The target is the large ribosomal subunit protein uL22 from a candidate division TA06 bacterium, possibly just one domain of it. In bacteria, uL22 helps line the tunnel through which new protein chains leave the ribosome. The binder is a nanobody, a single antibody domain of 113 residues. Both chains are numbered sequentially from their first residue, so antibody numbering schemes don't apply.

Target sequence: MVTMSEKRTAKAMTKNAKLSAKKGKRIASMIRGMDAFTAINTLKFMKNAGSEYIRKTIESAVSNLSNLNDGHETDLKNVIVKDLIVQQGPTIKRLRPGPMGRASIIRKRKGHIKVTVEEIIEGG

Starting binder sequence: QVQLQESGGGLVQPGGSLRLSCAASGTDYKLKNTGWYRQAPGKERELVASILAEDFTPYAESVEGRFTISRDNVKNTLYLQMNSLKPEDTAMYYCRDFKYRSWGQGTQVTVSS

Predicted complex (target, then binder):
């Protein structure tokens, strides 16, 4: 007997993405609940580095789902982004030389991206 | 249940324009994260344009600069203004609210020389 839960969800994570938690949470709220096909294409159309980290994490989760199905290709239209969480990661400080021997601090904000995808068994 | 109905398709010459409409039924239902897809004969369905929260409107590269997605929140209607149409734009066009996975019947757009 095969249980539905074993064949229906997969996860992926990207740590320390170049994505602020604020921007990432905004994108996450727009994408959560979409099918993976729509989510991936919408993120691709945004054309920024932050959305690309989220897109790649979703793709990794889908690949993990395909592995649960014995490596059979998963149709992106039959997968939903069940959960998408962006959390604040470390802030990395860099010194940038400035005029007259002064330096400024450049803050490089990072985020952690966690994705859960779920296979849609029926078309509703 | 959400029902969406596409309209506004037709036959136009290259360089012409069409405006597609997508009406949502229900007094309390409001379109939110929505978009337009298209499917040409023998090809996979593709996402054309989205309209998201705060009126952020990402477009597929093939239509950027020519197509404009918009939403009228009073009429609860999604629009796709299509300018400078090309034969490659020939397809059945579908609208969708991304939180609901149902598809309408679509509206045919045919661009022929």
């Amino acid at each position: 007997m095969v249980t539905m839960s074993e064949k229906r969800t997969a996860k992926a994570m990207t740590k320390n993405a170049k994505l602020s938690a604020k921007k990432g949470k905004r994108i996450a709220s727009m994408i959560r609940g979409m099918d993976a096909f729509t989510a991936i294409n919408t993120l691709k159309f945004m054309k920024n580095a932050g959305s690309e980290y989220i897109r790649k994490t979703i793709e990794s989760a889908v690949s993990n789902l395909s592995n649960l199905n014995d490596g059979h290709e998963t149709d992106l239209k039959n997968v939903i982004v069940k959960d998408l969480i962006v959390q604040q990661g470390p802030t990395i400080k860099r010194l940038r030389p400035g005029p007259m021997g002064r330096a400024s601090i450049i803050r490089k904000r990072k985020g952690h991206i966690k994705v859960t995808v779920e296979e849609i068994i029926e078309g509703g | 249940q959400v029902q969406l109905q596409e309209s506004g398709g037709g036959l136009v010459q290259p360089g012409g324009s069409l405006r597609l409409s997508c009406a949502a039924s229900g007094t309390d239902y409001k379109l939110k994260n929505t978009g337009w897809y298209r499917q040409a004969p023998g090809k996979e369905r593709e996402l054309v344009a989205s309209i998201l929260a705060e009126d952020f409107t990402p477009y597929a590269e093939s239509v950027e600069g020519r197509f404009t997605i918009s939403r009228d929140n009073v009429k609860n209607t999604l629009y796709l203004q299509m300018n400078s149409l090309k034969p490659e734009d020939t397809a059945m066009y579908y609208c969708r609210d991304f939180k609901y996975r149902s598809w309408g019947q679509g509206t045919q757009v045919t661009v022929s020389s």

Structures and outcomes alike are computed, not measured: the effect of each change is inferred from how a structure prediction model rates the interface.

The site is mostly helical. The target's Arg26, Met30, Phe37, Thr38, Asn41, Thr42, Phe45 and Met46 lie in helices, while Arg32, Gly33, Met34, Asp35, Lys47 and Lys77 sit in loops and Ile80 in a strand. It offers greasy patches edged with charge.

In the starting model, the binder's CDR2 lies over the helices. Leu52 packs on Met30, Phe56 on Met46 and Pro58 on Phe45, while Ser50 hydrogen-bonds to Thr42 and Glu54 forms a salt bridge with Arg26. In CDR3, Arg96 pairs with Asp35 and hydrogen-bonds to Thr38, and Phe98 packs on Met34 and Thr38. The framework adds Tyr37 on Phe37 and Thr38, Leu47 on Asn41, Thr42 and Phe45, Ala60 on Phe45, and a salt bridge from Glu64 to Lys47.

Each round is compared with the running best, which at first is this starting design.

## Round 1: E54W

The outcome of E54W, in CDR2, is a predicted loss of binding to the target. The running best stays as it is. Glu54 forms a salt bridge with the target's Arg26. Trp54 packs on Arg26 and Met30 instead, so it gains contact area but gives up the charge pairing. The likely reason is that a neutral ring doesn't repay the lost opposite charge beside an arginine.

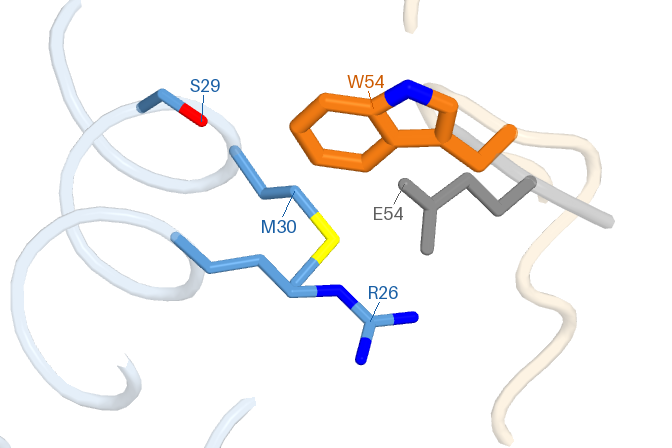
Close-up of E54W, with the old side chain in gray, the new one in orange and the target's Arg26, Ser29 and Met30 in blue. Dashes in these pictures mark polar contacts in a single prediction; the text follows the consensus of the predictions, so the two can differ.

## Round 2: L52I

The L52I variant's predicted affinity for the target decreases sharply, and the replacement is dropped. Leu52 is the CDR2 residue that packs on the target's Met30. With isoleucine, the model no longer settles on a reliable placement, so there are no new contacts to read. Both side chains are greasy and equal in size, differing only in where they branch. This suggests that shape matters here as well as greasiness.

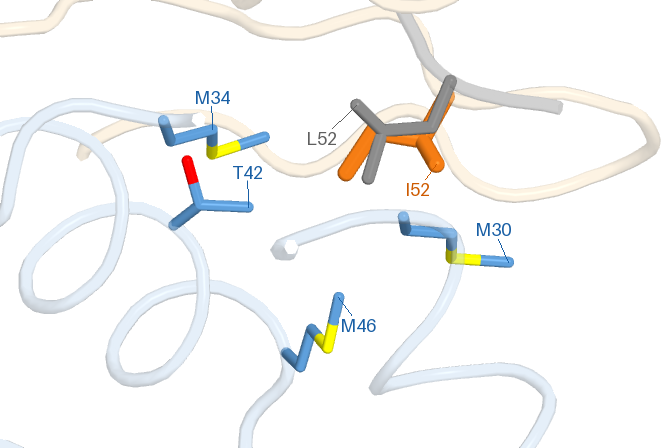
Close-up of L52I, with the target's Met30, Met34, Thr42 and Met46 drawn.

## Round 3: R96D

Relative to the running best, R96D in CDR3 makes the binder a much poorer predicted binder of the target, so Arg96 stays. Arg96 has a salt bridge with the target's Asp35 and a hydrogen bond to Thr38. Asp96 keeps neither and only grazes Lys77. Swapping the charge puts a negative side chain where the partner is also negative, and repulsion probably explains much of the drop.

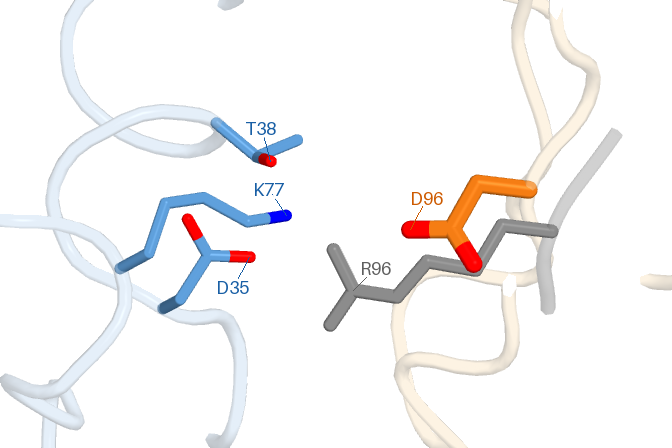
Close-up of R96D, with the target's Asp35, Thr38 and Lys77 drawn.

## Round 4: F56K

Comment attached to F56K, in CDR2: by prediction, it seems not to matter for binding. The replacement isn't carried forward, and Phe56 remains. Phe56 packs on the target's Met46, whereas Lys56 packs on Met30, and the binder's neighboring Pro58 picks up contact with Met46. Lysine has a long carbon chain that can lie against a methionine, which may be why losing the ring costs so little.

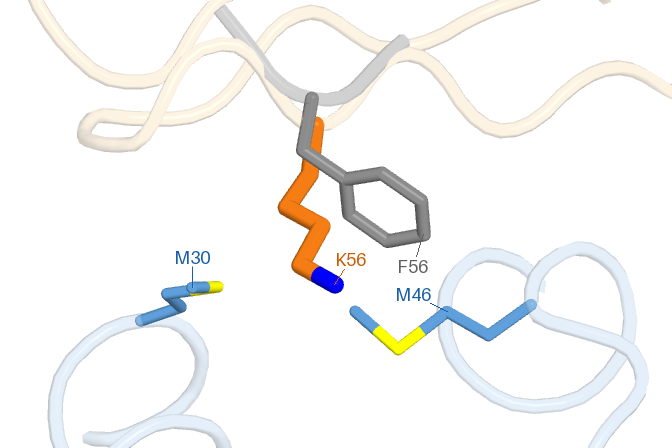
Close-up of F56K, with the target's Met30 and Met46 drawn.

## Round 5: L52R

Per the model, L52R probably lowers affinity for the target by a wide margin, and the running best is unchanged. This is the Leu52 position again, packed on the target's Met30. Arginine is longer and positively charged, and the model finds no dependable pose for it. A charge facing a greasy methionine surface, with the target's Arg26 close by in the site, is a plausible cause.

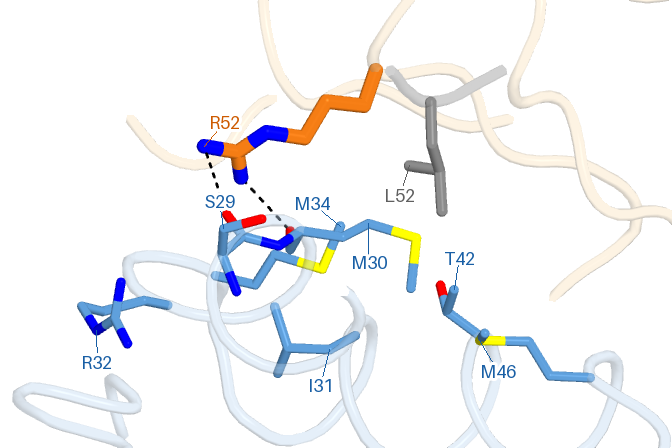
Close-up of L52R, with the target's Ser29, Met30, Ile31, Arg32, Met34, Thr42 and Met46 drawn.

## Round 6: N33V and S50T

The outcome of N33V (CDR1) with S50T (CDR2) is a predicted gain in binding to the target. Both replacements are carried forward. Asn33 brushes the target's Met30, and Val33 touches Met30 and Met34, still only lightly. Ser50 hydrogen-bonds to Thr42, while Thr50 packs on Phe45 instead. Around them, the binder's Leu52 adds contact with Thr42, and the salt bridge to Arg26 passes from Glu54 to Asp55. Both new side chains are greasier, which suits this surface, but the round can't say which one helps.

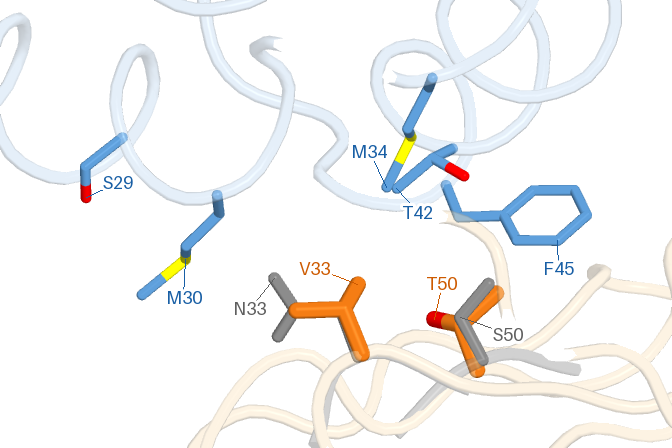
Close-up of S50T and N33V, with the target's Ser29, Met30, Met34, Thr42 and Phe45 drawn.

## Round 7: F98Q

The F98Q variant's predicted affinity for the target increases, and Gln98 joins the running best. This is a single CDR3 change, so the gain belongs to it. Phe98 packs on the target's Met34 and Thr38. Gln98 gives that up for hydrogen bonds to Asp35, one to its side chain and one to its backbone. Thr50 now both packs on and hydrogen-bonds to Thr42, and Leu47 reaches Thr38, while the binder's Lys99 loses a hydrogen bond to the backbone of Arg32. A polar side chain probably suits the neighborhood of a charged aspartate better than a bare ring does.

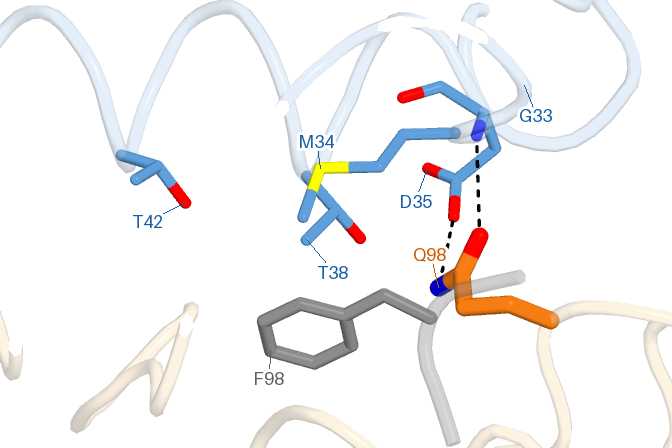
Close-up of F98Q, with the target's Gly33, Met34, Asp35, Thr38 and Thr42 drawn.

## Round 8: T34P, T50S and Q98F

Relative to the running best, T34P, T50S and Q98F together make the binder a far poorer predicted binder of the target. None is kept. Phe98 packs on the target's Gly33 and Met34, but Gln98's hydrogen bonds to Asp35 are gone. Ser50 loses steady contact with Thr42, and the binder's Pro58 lets go of Thr42 and Met46. Thr34, in CDR1, had only a glancing touch on Met34 to lose. The missing polar contacts are a likely part of the drop, though the three changes can't be separated.

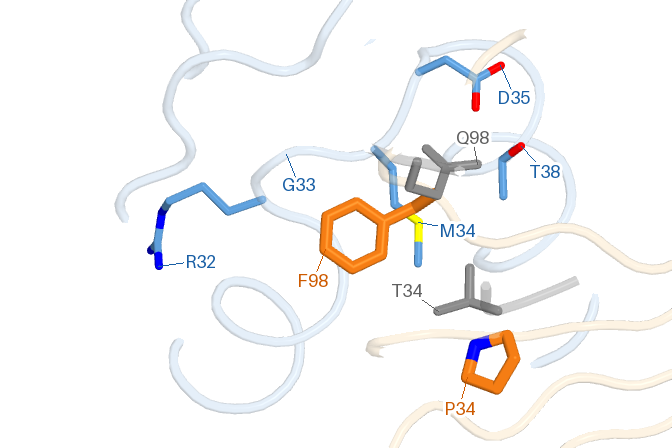
Close-up of Q98F and T34P, with the target's Arg32, Gly33, Met34, Asp35 and Thr38 drawn.

## Round 9: F56Y, Y59N and R96L

Comment attached to F56Y, Y59N and R96L as a set: the prediction is that they seem to hurt binding. The running best stands. Tyr56 packs on the target's Met30 and Met46 just as Phe56 does, and residue 59 only brushes Phe45 either way. The clearer change is at 96. Arg96 holds a salt bridge with Asp35 and a hydrogen bond to the backbone of Lys77, while Leu96 merely skims Asp35 and Thr38. Losing the charge is the likeliest cause, but the round doesn't isolate it.

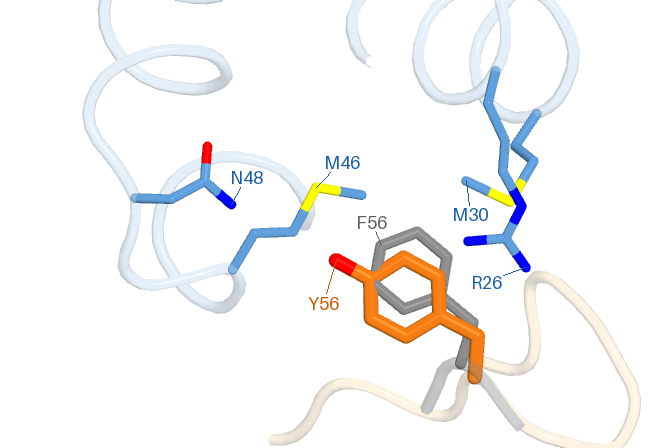
Close-up of F56Y, with the target's Arg26, Met30, Met46 and Asn48 drawn.

## Round 10: L52E and R96K

Per the model, L52E with R96K probably lowers affinity for the target drastically, so neither goes forward. Leu52 now packs on the target's Met30 and Thr42, and Arg96 still pairs with Asp35. The paired variant has no trustworthy placement, so nothing can be read from its contacts. A negative charge on a greasy patch is an obvious suspect. Lysine at least keeps the positive charge at 96, but its share of the loss is unknown.

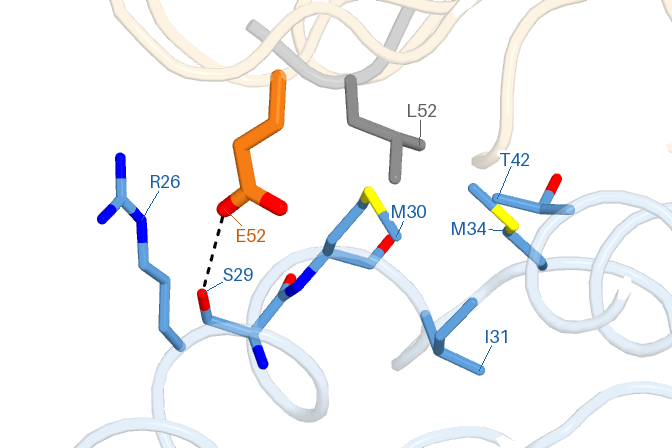
Close-up of L52E, with the target's Arg26, Ser29, Met30, Ile31, Met34 and Thr42 drawn.

## Round 11: T50G and D55E

The outcome of T50G with D55E, both in CDR2, is a large predicted loss of binding to the target. The running best keeps Thr50 and Asp55. Thr50 packs on and hydrogen-bonds to the target's Thr42, and Asp55 forms the salt bridge with Arg26. The variant's pose is too uncertain to interpret. Glycine has no side chain with which to replace threonine's contacts, whereas glutamate keeps the charge on a longer chain. That makes T50G the easier loss to rationalize, not a proven culprit.

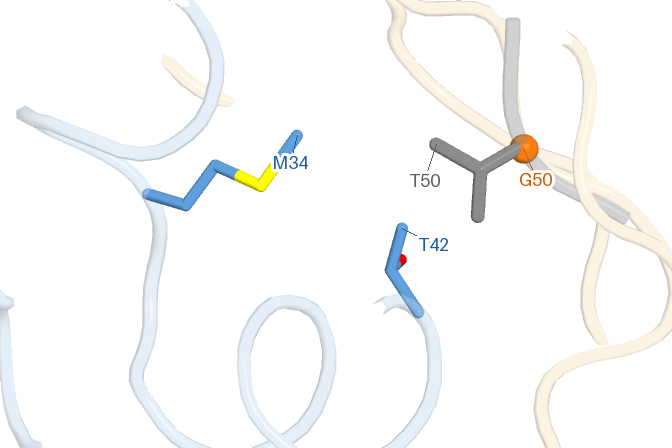
Close-up of T50G, with the variant laid onto the earlier design's pose and the target's Met34 and Thr42 drawn.

## Round 12: T34N, F56P and R101H

With T34N (CDR1), F56P (CDR2) and R101H (CDR3) in place, the variant's predicted affinity for the target increases. All three enter the running best. Asn34 has no steady contact, and Pro56 gives up Phe56's packing on the target's Met30 and Met46. His101 keeps Arg101's packing on Ile80 but not its hydrogen bond to the backbone of Gly33. Elsewhere, the binder's Tyr37 gains Thr38, Arg45 gains Lys77 and Leu52 gains Met46, while Leu47 loses Thr38, Pro58 loses Thr42 and Trp103 loses Lys77. That ledger is mixed and doesn't clearly explain the gain, nor does it show which replacement earns it.

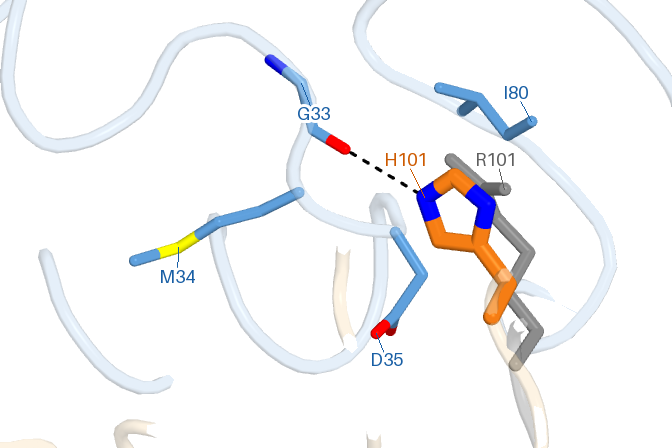
Close-up of R101H, with the target's Gly33, Met34, Asp35 and Ile80 drawn.

## Round 13: E54L, R96K and H101N

Relative to the running best, E54L, R96K and H101N make the binder a poorer predicted binder of the target, and all three are set aside. Leu54 packs on the target's Arg26 and adds Met30. Lys96 keeps the salt bridge with Asp35 and the hydrogen bond to the backbone of Lys77, but loses arginine's packing on Asp35. Asn101 trades Ile80 for Asn78 and Ile120. The binder's Tyr37 and Arg45 also lose their contacts with Thr38 and Lys77. Lysine's slimmer end group may account for the weaker packing at 96, but the overall loss is shared among three changes.

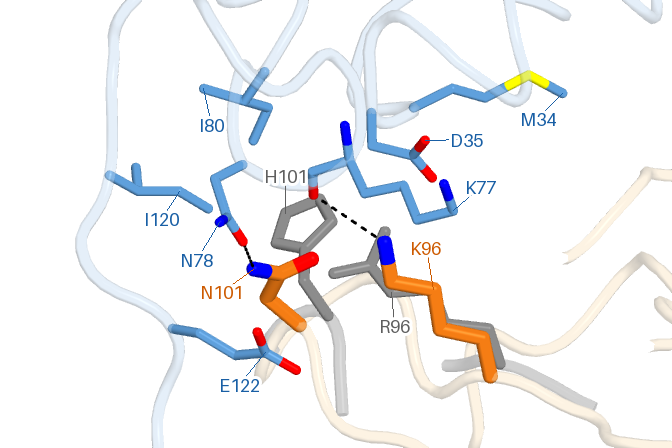
Close-up of H101N and R96K, with the target's Met34, Asp35, Lys77, Asn78, Ile80, Ile120 and Glu122 drawn.

## Round 14: R96A and H101S

Comment attached to R96A with H101S, both in CDR3: they seem to hurt binding badly, by prediction. Arg96 and His101 stay. The first holds the target's Asp35 and the backbone of Lys77, and the second packs on Ile80. Both replacements are small, and the model can't place the variant with any confidence. Alanine can't form a salt bridge, which probably contributes, although serine's part remains unknown.

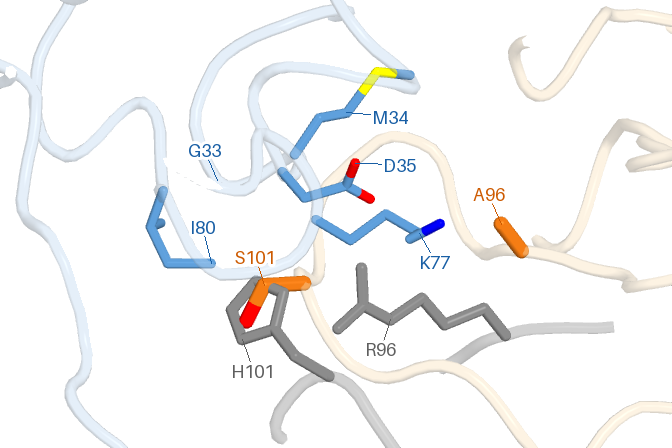
Close-up of H101S and R96A, with the target's Gly33, Met34, Asp35, Lys77 and Ile80 drawn.

## Round 15: T50S and H101R

Per the model, T50S with H101R probably lowers affinity for the target by a large amount, and the running best holds. The contacts hardly prepare us for that. Ser50 still packs on and hydrogen-bonds to the target's Thr42, and Arg101 packs on Ile80 and also Ile120. Trp103 gains Lys77, while the binder's Arg45 loses Lys77, Asp55 loses Met30 and Arg96 loses its packing on Asp35. These are modest shifts, and they don't explain a drop of this size.

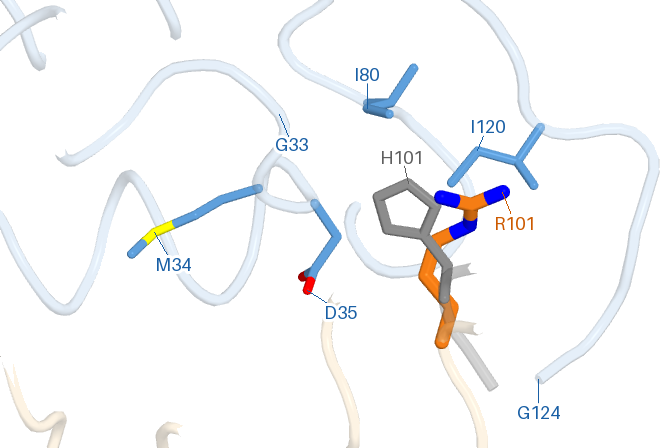
Close-up of H101R, with the target's Gly33, Met34, Asp35, Ile80, Ile120 and Gly124 drawn.

## Round 16: P58I

The outcome of P58I, in CDR2, is a predicted loss of binding to the target. Pro58 is retained. Ile58 packs on the target's Phe45 and Met46 exactly as Pro58 does, so the direct contacts don't explain the result. The differences lie nearby: Asp55 loses its salt bridge with Arg26, Leu52 loses Met46 and Arg45 loses Lys77. Proline is the more rigid residue, and it may help hold CDR2 in shape.

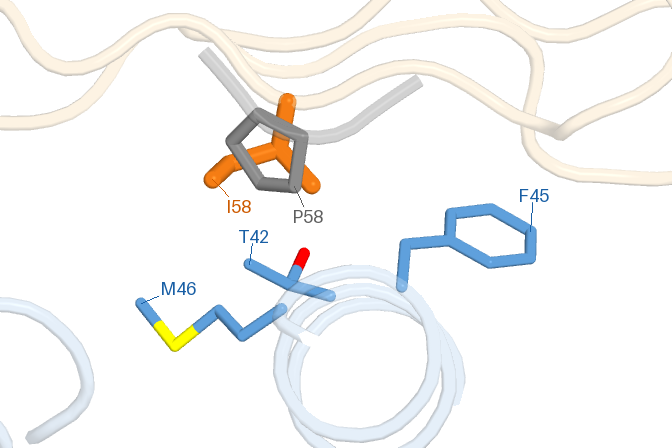
Close-up of P58I, with the target's Thr42, Phe45 and Met46 drawn.

## Round 17: K32L, L52Y and P58L

With K32L, L52Y and P58L combined, the variant's predicted affinity for the target decreases greatly. None is adopted. Lys32, in CDR1, only grazes the target's Arg32, but Leu52 packs on Met30, Thr42 and Met46, and Pro58 on Phe45 and Met46. No reliable pose emerges for the triple variant. Tyrosine is bulkier than leucine and carries a polar group, so a poor fit at 52 is a reasonable guess, with the other two changes also in play.

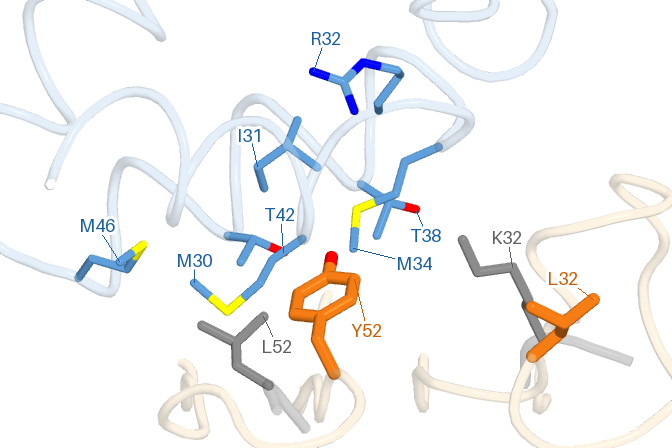
Close-up of L52Y and K32L, with the variant laid onto the earlier design's pose and the target's Met30, Ile31, Arg32, Met34, Thr38, Thr42 and Met46 drawn.

## Round 18: T50N, L52S and E54D

Relative to the running best, T50N, L52S and E54D make the binder a far poorer predicted binder of the target, so the running best is unchanged. All three sit in CDR2, where Thr50 holds the target's Thr42, Leu52 covers Met30, Thr42 and Met46, and Glu54 packs on Arg26. The model offers no firm placement for the variant. Serine is small and polar, so it would leave much of leucine's greasy contact unfilled, which is probably one cause among several.

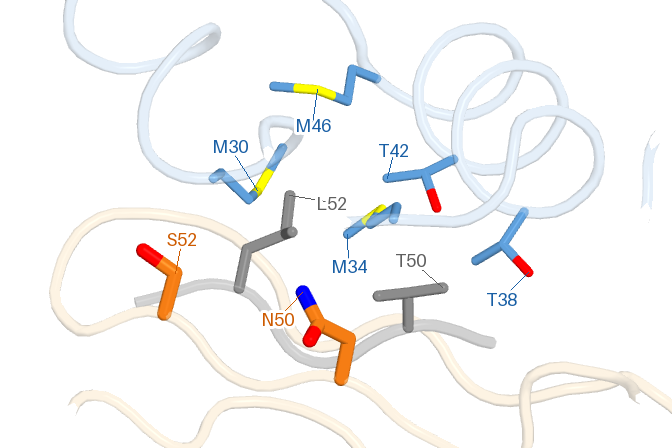
Close-up of L52S and T50N, with the target's Met30, Met34, Thr38, Thr42 and Met46 drawn.

## Where the design ends up

The overall best is the design from round 12, which carries N33V, T34N, S50T, F56P, F98Q and R101H. It is predicted to bind far better than the starting design.

Final binder sequence: QVQLQESGGGLVQPGGSLRLSCAASGTDYKLKVNGWYRQAPGKERELVATILAEDPTPYAESVEGRFTISRDNVKNTLYLQMNSLKPEDTAMYYCRDQKYHSWGQGTQVTVSS

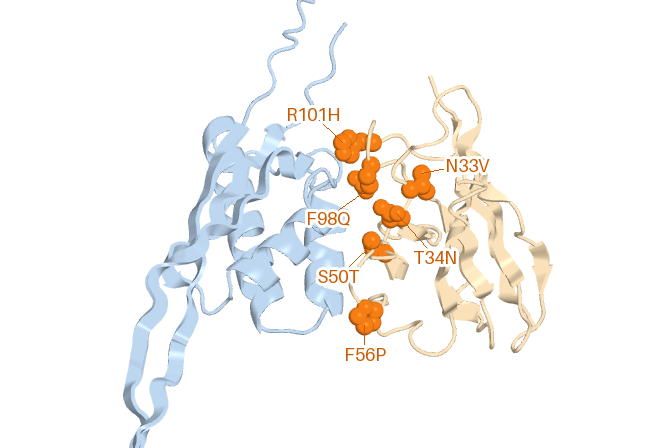
The whole final complex, with the target in pale blue, the binder in pale orange and the side chains that differ from the start shown as orange spheres.

## What this target wants from a binder

The predictions favor a greasy, well-shaped CDR2 on the helices, with charged and polar CDR3 side chains at Asp35.

Position 52 gives the most consistent signal. It wants leucine against the target's Met30, Thr42 and Met46. Isoleucine and arginine each fail badly alone, and glutamate, tyrosine and serine fail in company.

Position 96 wants a long, positive side chain for Asp35, and arginine is the favored one. Aspartate is much worse alone. Leucine, alanine and lysine appear only in losing combinations, so lysine may be less harmful than it looks.

Position 98 favors glutamine, whose polar side chain can hydrogen-bond to Asp35. That gain is isolated, and the return to phenylalanine comes in a losing set.

Near Arg26, the predictions favor acidic residues at 54 and 55. Tryptophan at 54 is worse alone, while the evidence on D55E is tangled with T50G. Threonine at 50, facing Thr42, and histidine at 101, against Ile80, look favorable, but neither is ever tested alone. Proline at 58 is preferred to isoleucine, even with the same direct contacts.

Position 56 is more forgiving: lysine changes little, and proline sits in the best design. Avoid putting charge at 52, reversing or removing it at 96, or judging a replacement by its own contacts alone.